# Editing a nanobody against an MGMT family protein

The surface covered by the binder was mostly helical, with loops alongside, and mixed hydrophobic side chains with histidines and charged residues. It belonged to an MGMT family protein from Armatimonadota, and the binder was a 124-residue nanobody.

Target sequence: MTTNYDGKGLASELYERVAEIPEGYATSYSALGRSLSRPVSGLLVGKWMHRCPSDHPWWRVLAADGSLVVGRKDPMAGHEQRERLEAEGFAFTADGCLIFGERFWEP

Starting binder sequence: QVQLQESGGGLVQTGGSLRLSCKASGRTSDIRIYAWSRQAPGKQREFVASIFRTSDSTYYSGSVKGRFTVSRDNAKETVYLQMNDLKPEDSAVYYCAARVDSPGDPFDDANYYWGRGTQVTVSS

Folding the sequences together gives this model.
Amino acid sequence: MTTNYDGKGLASELYERVAEIPEGYATSYSALGRSLSRPVSGLLVGKWMHRCPSDHPWWRVLAADGSLVVGRKDPMAGHEQRERLEAEGFAFTADGCLIFGERFWEP
Amino acid sequence: QVQLQESGGGLVQTGGSLRLSCKASGRTSDIRIYAWSRQAPGKQREFVASIFRTSDSTYYSGSVKGRFTVSRDNAKETVYLQMNDLKPEDSAVYYCAARVDSPGDPFDDANYYWGRGTQVTVSS
Repeated sequence: MTTNYDGKGLASELYERVAEIPEGYATSYSALGRSLSRPVSGLLVGKWMHRCPSDHPWWRVLAADGSLVVGRKDPMAGHEQRERLEAEGFAFTADGCLIFGERFWEP
Repeated sequence: QVQLQESGGGLVQTGGSLRLSCKASGRTSDIRIYAWSRQAPGKQREFVASIFRTSDSTYYSGSVKGRFTVSRDNAKETVYLQMNDLKPEDSAVYYCAARVDSPGDPFDDANYYWGRGTQVTVSS
């Protein structure tokens, strides 16, 4: 078996944690970073999310203030992130920030 | 694996209209989202509009909202940009873009495809 908890890097651990985010919930880069076996910064999590597997719910990870920071460099990805979050019942402020409400997932 | 070709650019007077087309070919069923961007001389490329291949969800930059409409016809593998009430500031090369789904990294540059662009010139 090529997949297990031993022998995987922190990025692989991150992607497994992302896969656990339930539908209708979202979390922050910094919250995910604090949850790893060796905590890392939200900034580093953001870099690793760039290689998150496409079948994982990458769109449920964003800045703690609700901003869709991936859209700043990649508007198409930002549009997709917003569409997927809206389909899961999230609302956004007029400034384009997600309103977490009671749907913030604590990893 | 995807090719995009724009058409429909040209010269138009202020207040006029143009409709751009972008024909996609190759593995077009993998396309997740289409977009239009534009670049004026001496300026950075800027996002204009986007539309999903499988839904009618659209998104527009503030500078074109209310004047431009993006649409698609999947049977023709074509995405359109209807540009109304054109202004000299809209003059640019317009590029069609697409992002495909693939296994692995969704943000890999290899998943993004761009056309060669079509010139739109709006005169006073």

All structures were modelled, and every binding outcome was a prediction drawn from them, not a measurement. Residues were numbered sequentially along each chain rather than by an antibody scheme. Each edit was made to the running best, initially the starting nanobody.

## 1. Phe107Leu

Relative to the running best, Phe107Leu made the predicted interaction weaker. In CDR3, the phenylalanine had rested against target His50, Trp58, Val70 and Ala77. The edited binder could not be placed reliably, so its contacts were unknown, but a smaller, nonaromatic side chain plausibly filled this largely hydrophobic site less well.

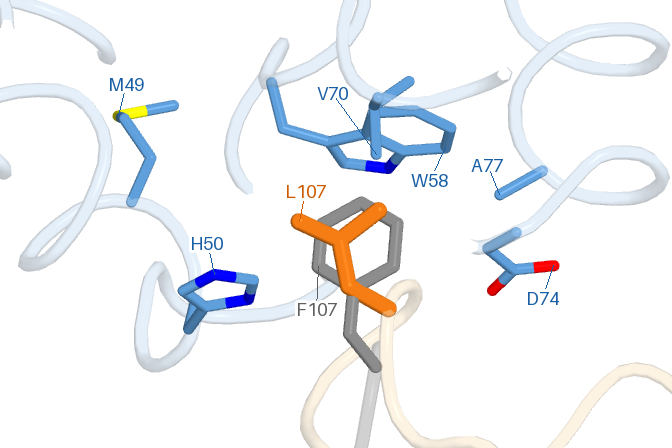
Phe107Leu, with the old side chain in gray, the new one in orange and target residues in blue, including His50, Trp58, Val70 and Ala77. Dashes in these pictures mark polar contacts in a single prediction; some don't hold up in repeat predictions, and the text doesn't count them.

## 2. Arg99Asn

For Arg99Asn, the computed change in binding was a decrease. This CDR3 arginine had formed a salt bridge with target Glu80. No dependable pose emerged for the new design, but asparagine is short and neutral, so losing the charge pair was a likely cause.

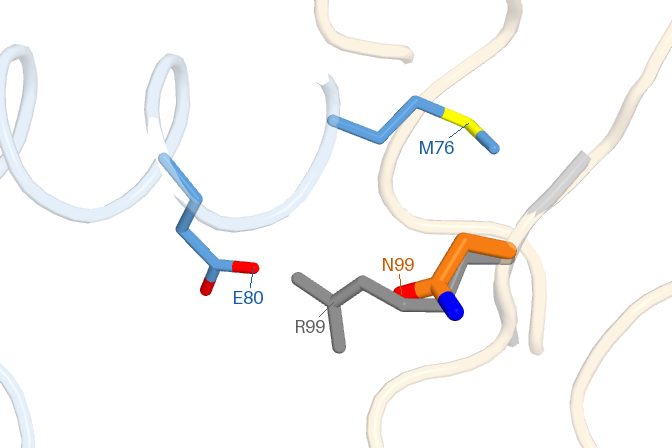
Arg99Asn, with the variant laid onto the earlier design's pose, beside target Met76 and Glu80.

## 3. Tyr112Phe

Compared with the running best, the binder carrying Tyr112Phe showed a loss of predicted affinity. The CDR3 tyrosine had hydrogen-bonded to target Asp74 and leaned on target Met76. Phenylalanine keeps the ring but lacks the hydroxyl, which suggested that the hydrogen bond mattered, although the new complex was too uncertain to confirm it.

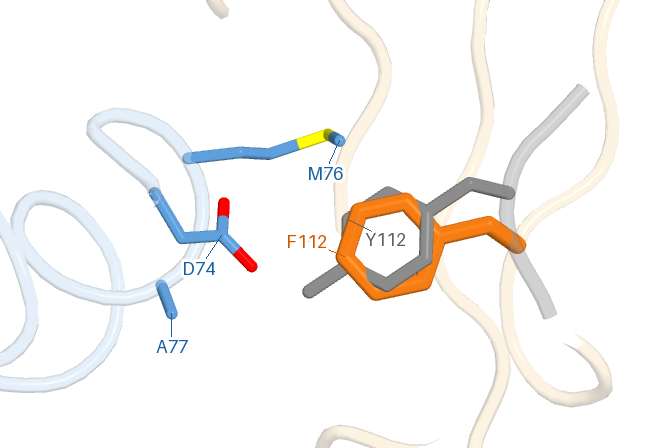
Tyr112Phe beside target Asp74, Met76 and Ala77.

## 4. Asp105Tyr

Asp105Tyr made the modelled interaction far stronger. The CDR3 aspartate had lain against target Arg51; tyrosine kept that contact and extended it to Cys52 and Pro53. A broad ring probably suited this surface better than a short carboxylate, since aromatic faces sit well against arginine and proline.

Elsewhere, binder Ala97 and Arg99 gained contact with target Met76, and binder Ile33 traded target His79 for Glu80. This design became the running best.

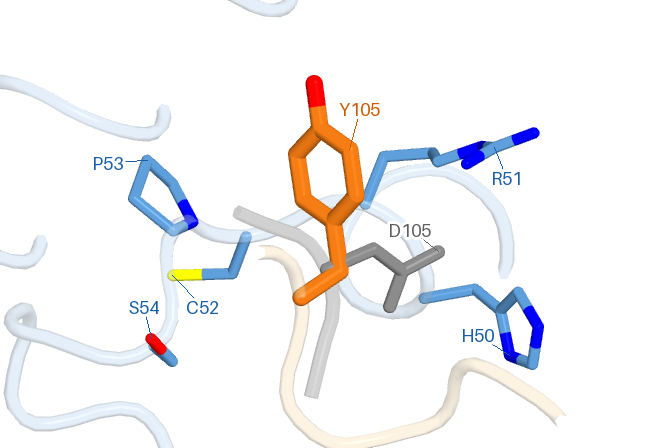
Asp105Tyr beside the target stretch from His50 to Ser54.

## 5. Ser55Arg

For Ser55Arg, computed binding was essentially unchanged. The CDR2 serine had only grazed target Glu83, whereas arginine lay against it and formed a salt bridge. The cost of desolvating the charges and ordering a long side chain may have cancelled the benefit. The edit was not kept.

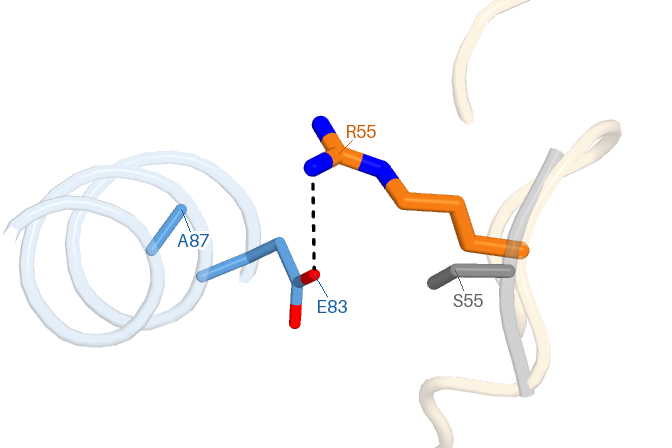
Ser55Arg beside target Glu83 and Ala87.

## 6. Phe107Ile

The binder carrying Phe107Ile showed a large loss of predicted affinity. Isoleucine still met target His50 but lost the ring's contacts with Trp58, Val70 and Ala77. Binder Tyr105 picked up target Met49 and His50, while binder Ala97 and Arg99 lost target Met76, and Arg99 also lost Ala77. Together with the leucine result, this implied that hydrophobicity alone could not replace the ring's reach and flat shape.

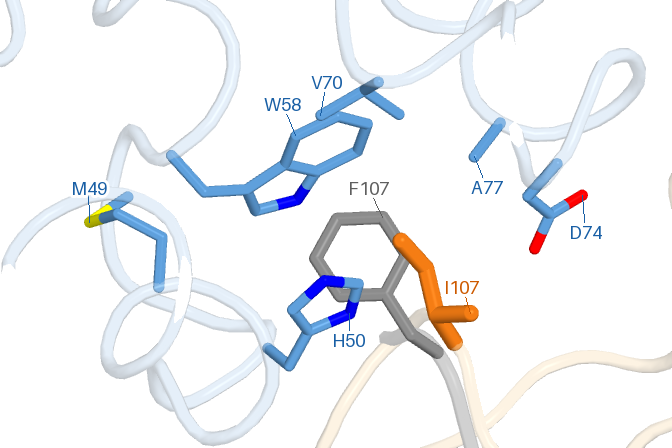
Phe107Ile among target residues including His50, Trp58, Val70 and Ala77.

## 7. Arg32Tyr

Relative to the running best, Arg32Tyr made the predicted interaction much weaker. The CDR1 arginine had formed a salt bridge with target Glu80, while also lying near the like charge of target Arg84. The tyrosine design gave no trustworthy pose. Presumably the attraction had been worth more than any relief from repulsion.

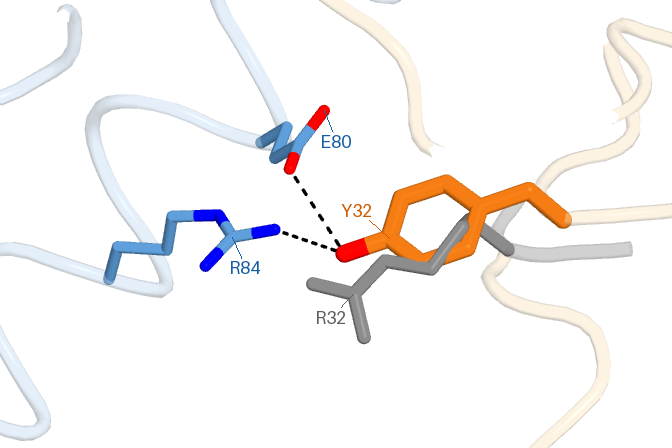
Arg32Tyr beside target Glu80 and Arg84.

## 8. Ala98Leu

For Ala98Leu, there was no appreciable change in computed binding. Either side chain at this CDR3 position merely brushed target Met76, so the added bulk apparently found little to hold. Binder Ile33 switched from target Glu80 back to His79, and binder Ala97 and Arg99 lost contact with Met76, without evident cost. Alanine stayed.

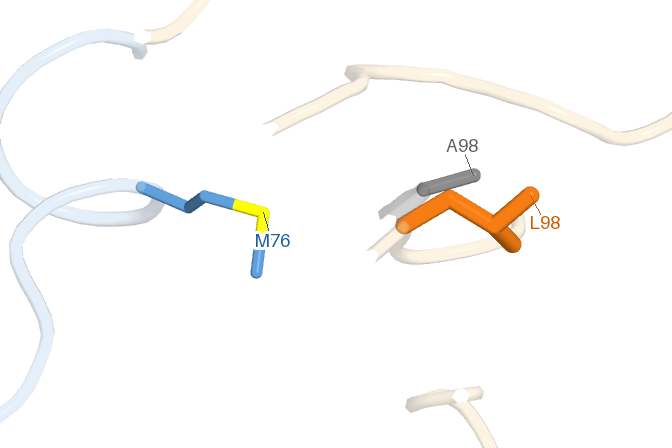
Ala98Leu beside target Met76.

## 9. Thr58Asn

The binder carrying Thr58Asn showed about the same predicted affinity as the running best. Both residues at this CDR2 position made only glancing contact with target His79, consistent with a neutral exchange of small polar groups. Threonine was retained.

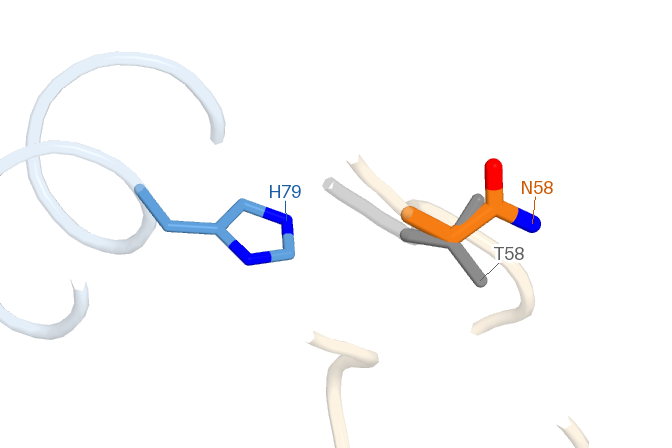
Thr58Asn beside target His79.

## 10. Tyr34Met

Tyr34Met made the modelled interaction stronger. Neither residue at this CDR1 position touched the target consistently, so direct contacts did not explain the gain. A close approach between the negative charges of binder Asp101 and target Glu80 disappeared, which suggested an indirect effect on CDR3. The design, now carrying Tyr34Met/Asp105Tyr, became the running best.

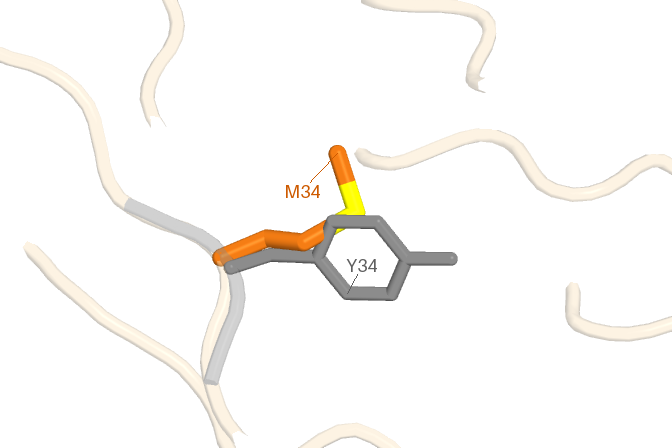
Tyr34Met, with no target residue close enough to be drawn.

## 11. Asp109Glu

For Asp109Glu, computed binding stayed about level. The edit lengthened a CDR3 side chain while preserving its charge, and neither version made lasting contact with the target, which probably explained the indifference. It was not carried forward.

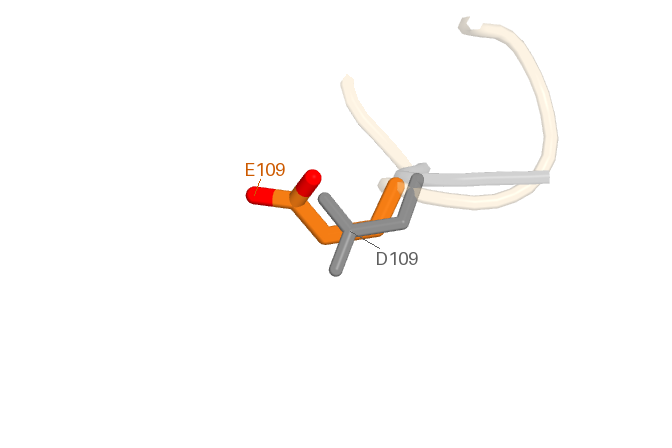
Asp109Glu, with no target residue near enough to appear.

## 12. Ser55Arg

With Met34 now in place, the binder carrying Ser55Arg showed no real change in predicted affinity. In this running best, the serine hydrogen-bonded to target Glu83, and arginine replaced that bond with a salt bridge. As in design 5, the charge pair seemed to offer no net advantage, and serine stayed.

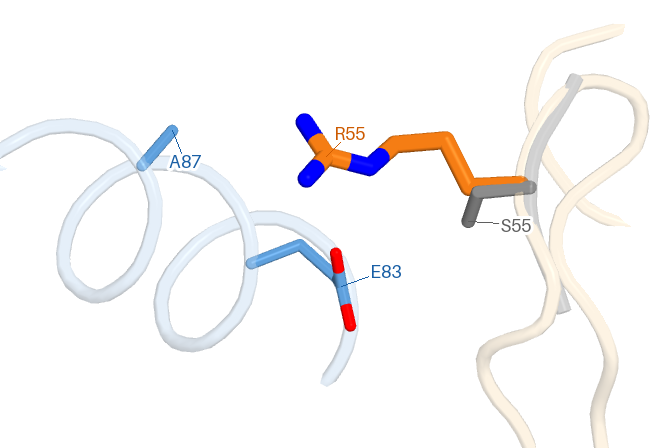
Ser55Arg with target Glu83 and Ala87.

## 13. Ser57Thr

Ser57Thr made the predicted interaction neither stronger nor weaker. The CDR2 serine had hydrogen-bonded to target His79 and Glu83, whereas threonine held no persistent contact. Binder Ala97 also lost target Met76. New contacts from binder Phe47 to target His79 and from binder Tyr59 to target Arg82 may have compensated. The running best was unchanged.

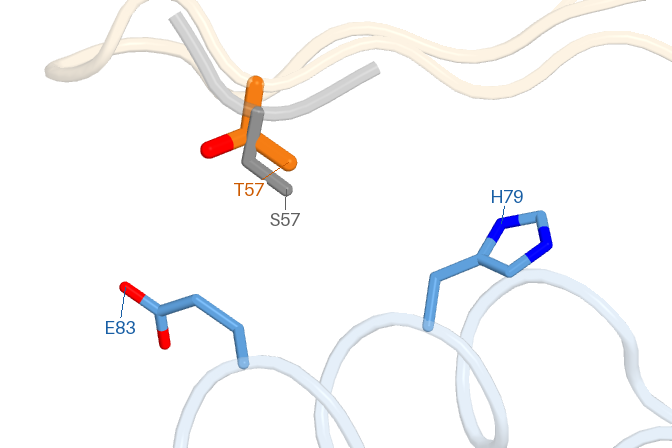
Ser57Thr beside target His79 and Glu83.

## 14. Tyr112Asn

For Tyr112Asn, the computed change in binding was a large decrease. Tyrosine had hydrogen-bonded to target Asp74 and pressed against both it and Met76; asparagine scarcely reached Met76. A new salt bridge from binder Arg99 to Asp74 did not make up the difference. Read alongside design 3, this suggested that the site needed both the ring and the hydroxyl at its tip.

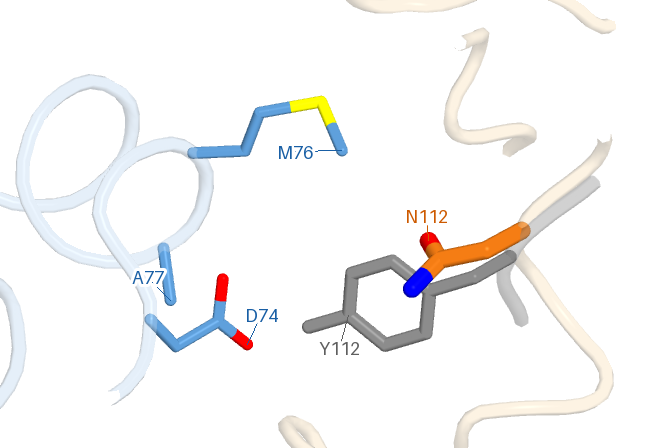
Tyr112Asn beside target Asp74, Met76 and Ala77.

## 15. Phe52Tyr

Compared with the running best, the binder carrying Phe52Tyr showed a steep loss of predicted affinity. The CDR2 phenylalanine had lain across target His79, Glu80 and Glu83. Tyrosine instead hydrogen-bonded to Glu80, and the binder adopted a different pose. The original fit may have had no room for the added hydroxyl.

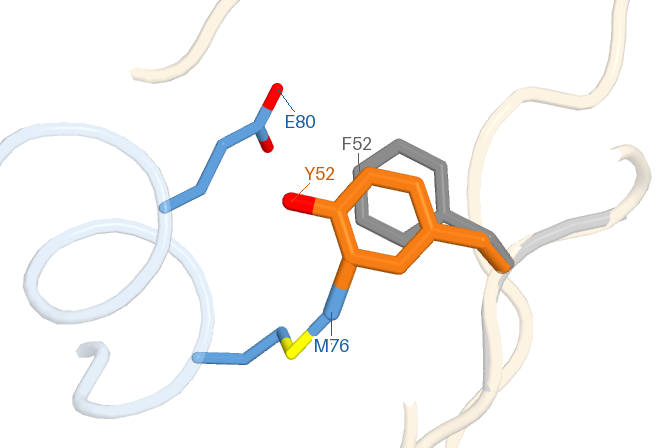
Phe52Tyr, with the old binder laid onto the new pose, beside target Met76 and Glu80.

## 16. Ile33Leu

Ile33Leu left the modelled interaction about as strong as before. In CDR1, isoleucine had contacted target Met76 and Glu80, while leucine contacted Met76 and His79. Either branched shape apparently covered the methionine adequately. The edit was not kept.

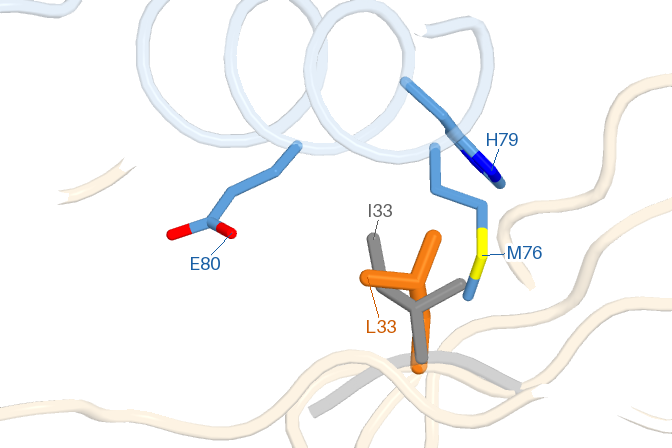
Ile33Leu beside target Met76, His79 and Glu80.

## The overall best design

The best design carried Tyr34Met/Asp105Tyr and was predicted to bind far better than the starting nanobody. Confidence in its modelled interface was moderate.

Final sequence: QVQLQESGGGLVQTGGSLRLSCKASGRTSDIRIMAWSRQAPGKQREFVASIFRTSDSTYYSGSVKGRFTVSRDNAKETVYLQMNDLKPEDSAVYYCAARVDSPGYPFDDANYYWGRGTQVTVSS

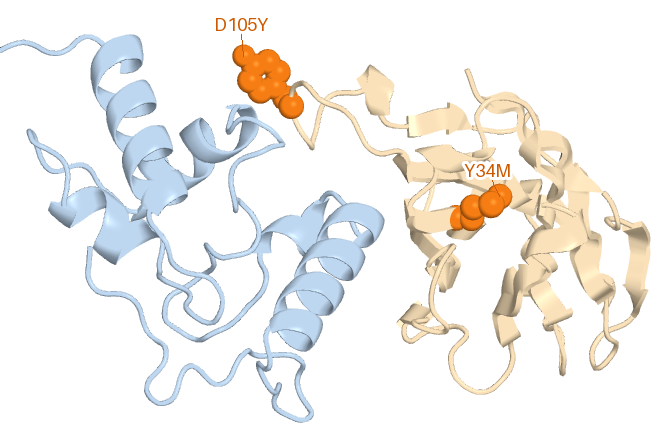
The whole final complex, with the target in pale blue, the binder in pale orange and the Tyr34Met/Asp105Tyr side chains as orange spheres.

## What this target wants from a binder

The predictions favored specific aromatic residues on the binder: Phe107 against target His50, Trp58, Val70 and Ala77; Tyr105 along target Arg51 to Pro53; Tyr112 at target Asp74 and Met76; and Phe52 across target His79, Glu80 and Glu83. They also favored positive charge around target Glu80, supplied by binder Arg32 and Arg99. Either isoleucine or leucine served at binder position 33, and methionine was preferred to tyrosine at 34, perhaps by keeping binder Asp101 away from Glu80.

The predictions argued against swapping the ring at 107 for an aliphatic group, replacing either arginine with a neutral residue, removing the hydroxyl or ring at 112, or adding a hydroxyl at 52. The edits tried at binder positions 55, 57, 58, 98 and 109 brought no expected gain, even when one created a salt bridge.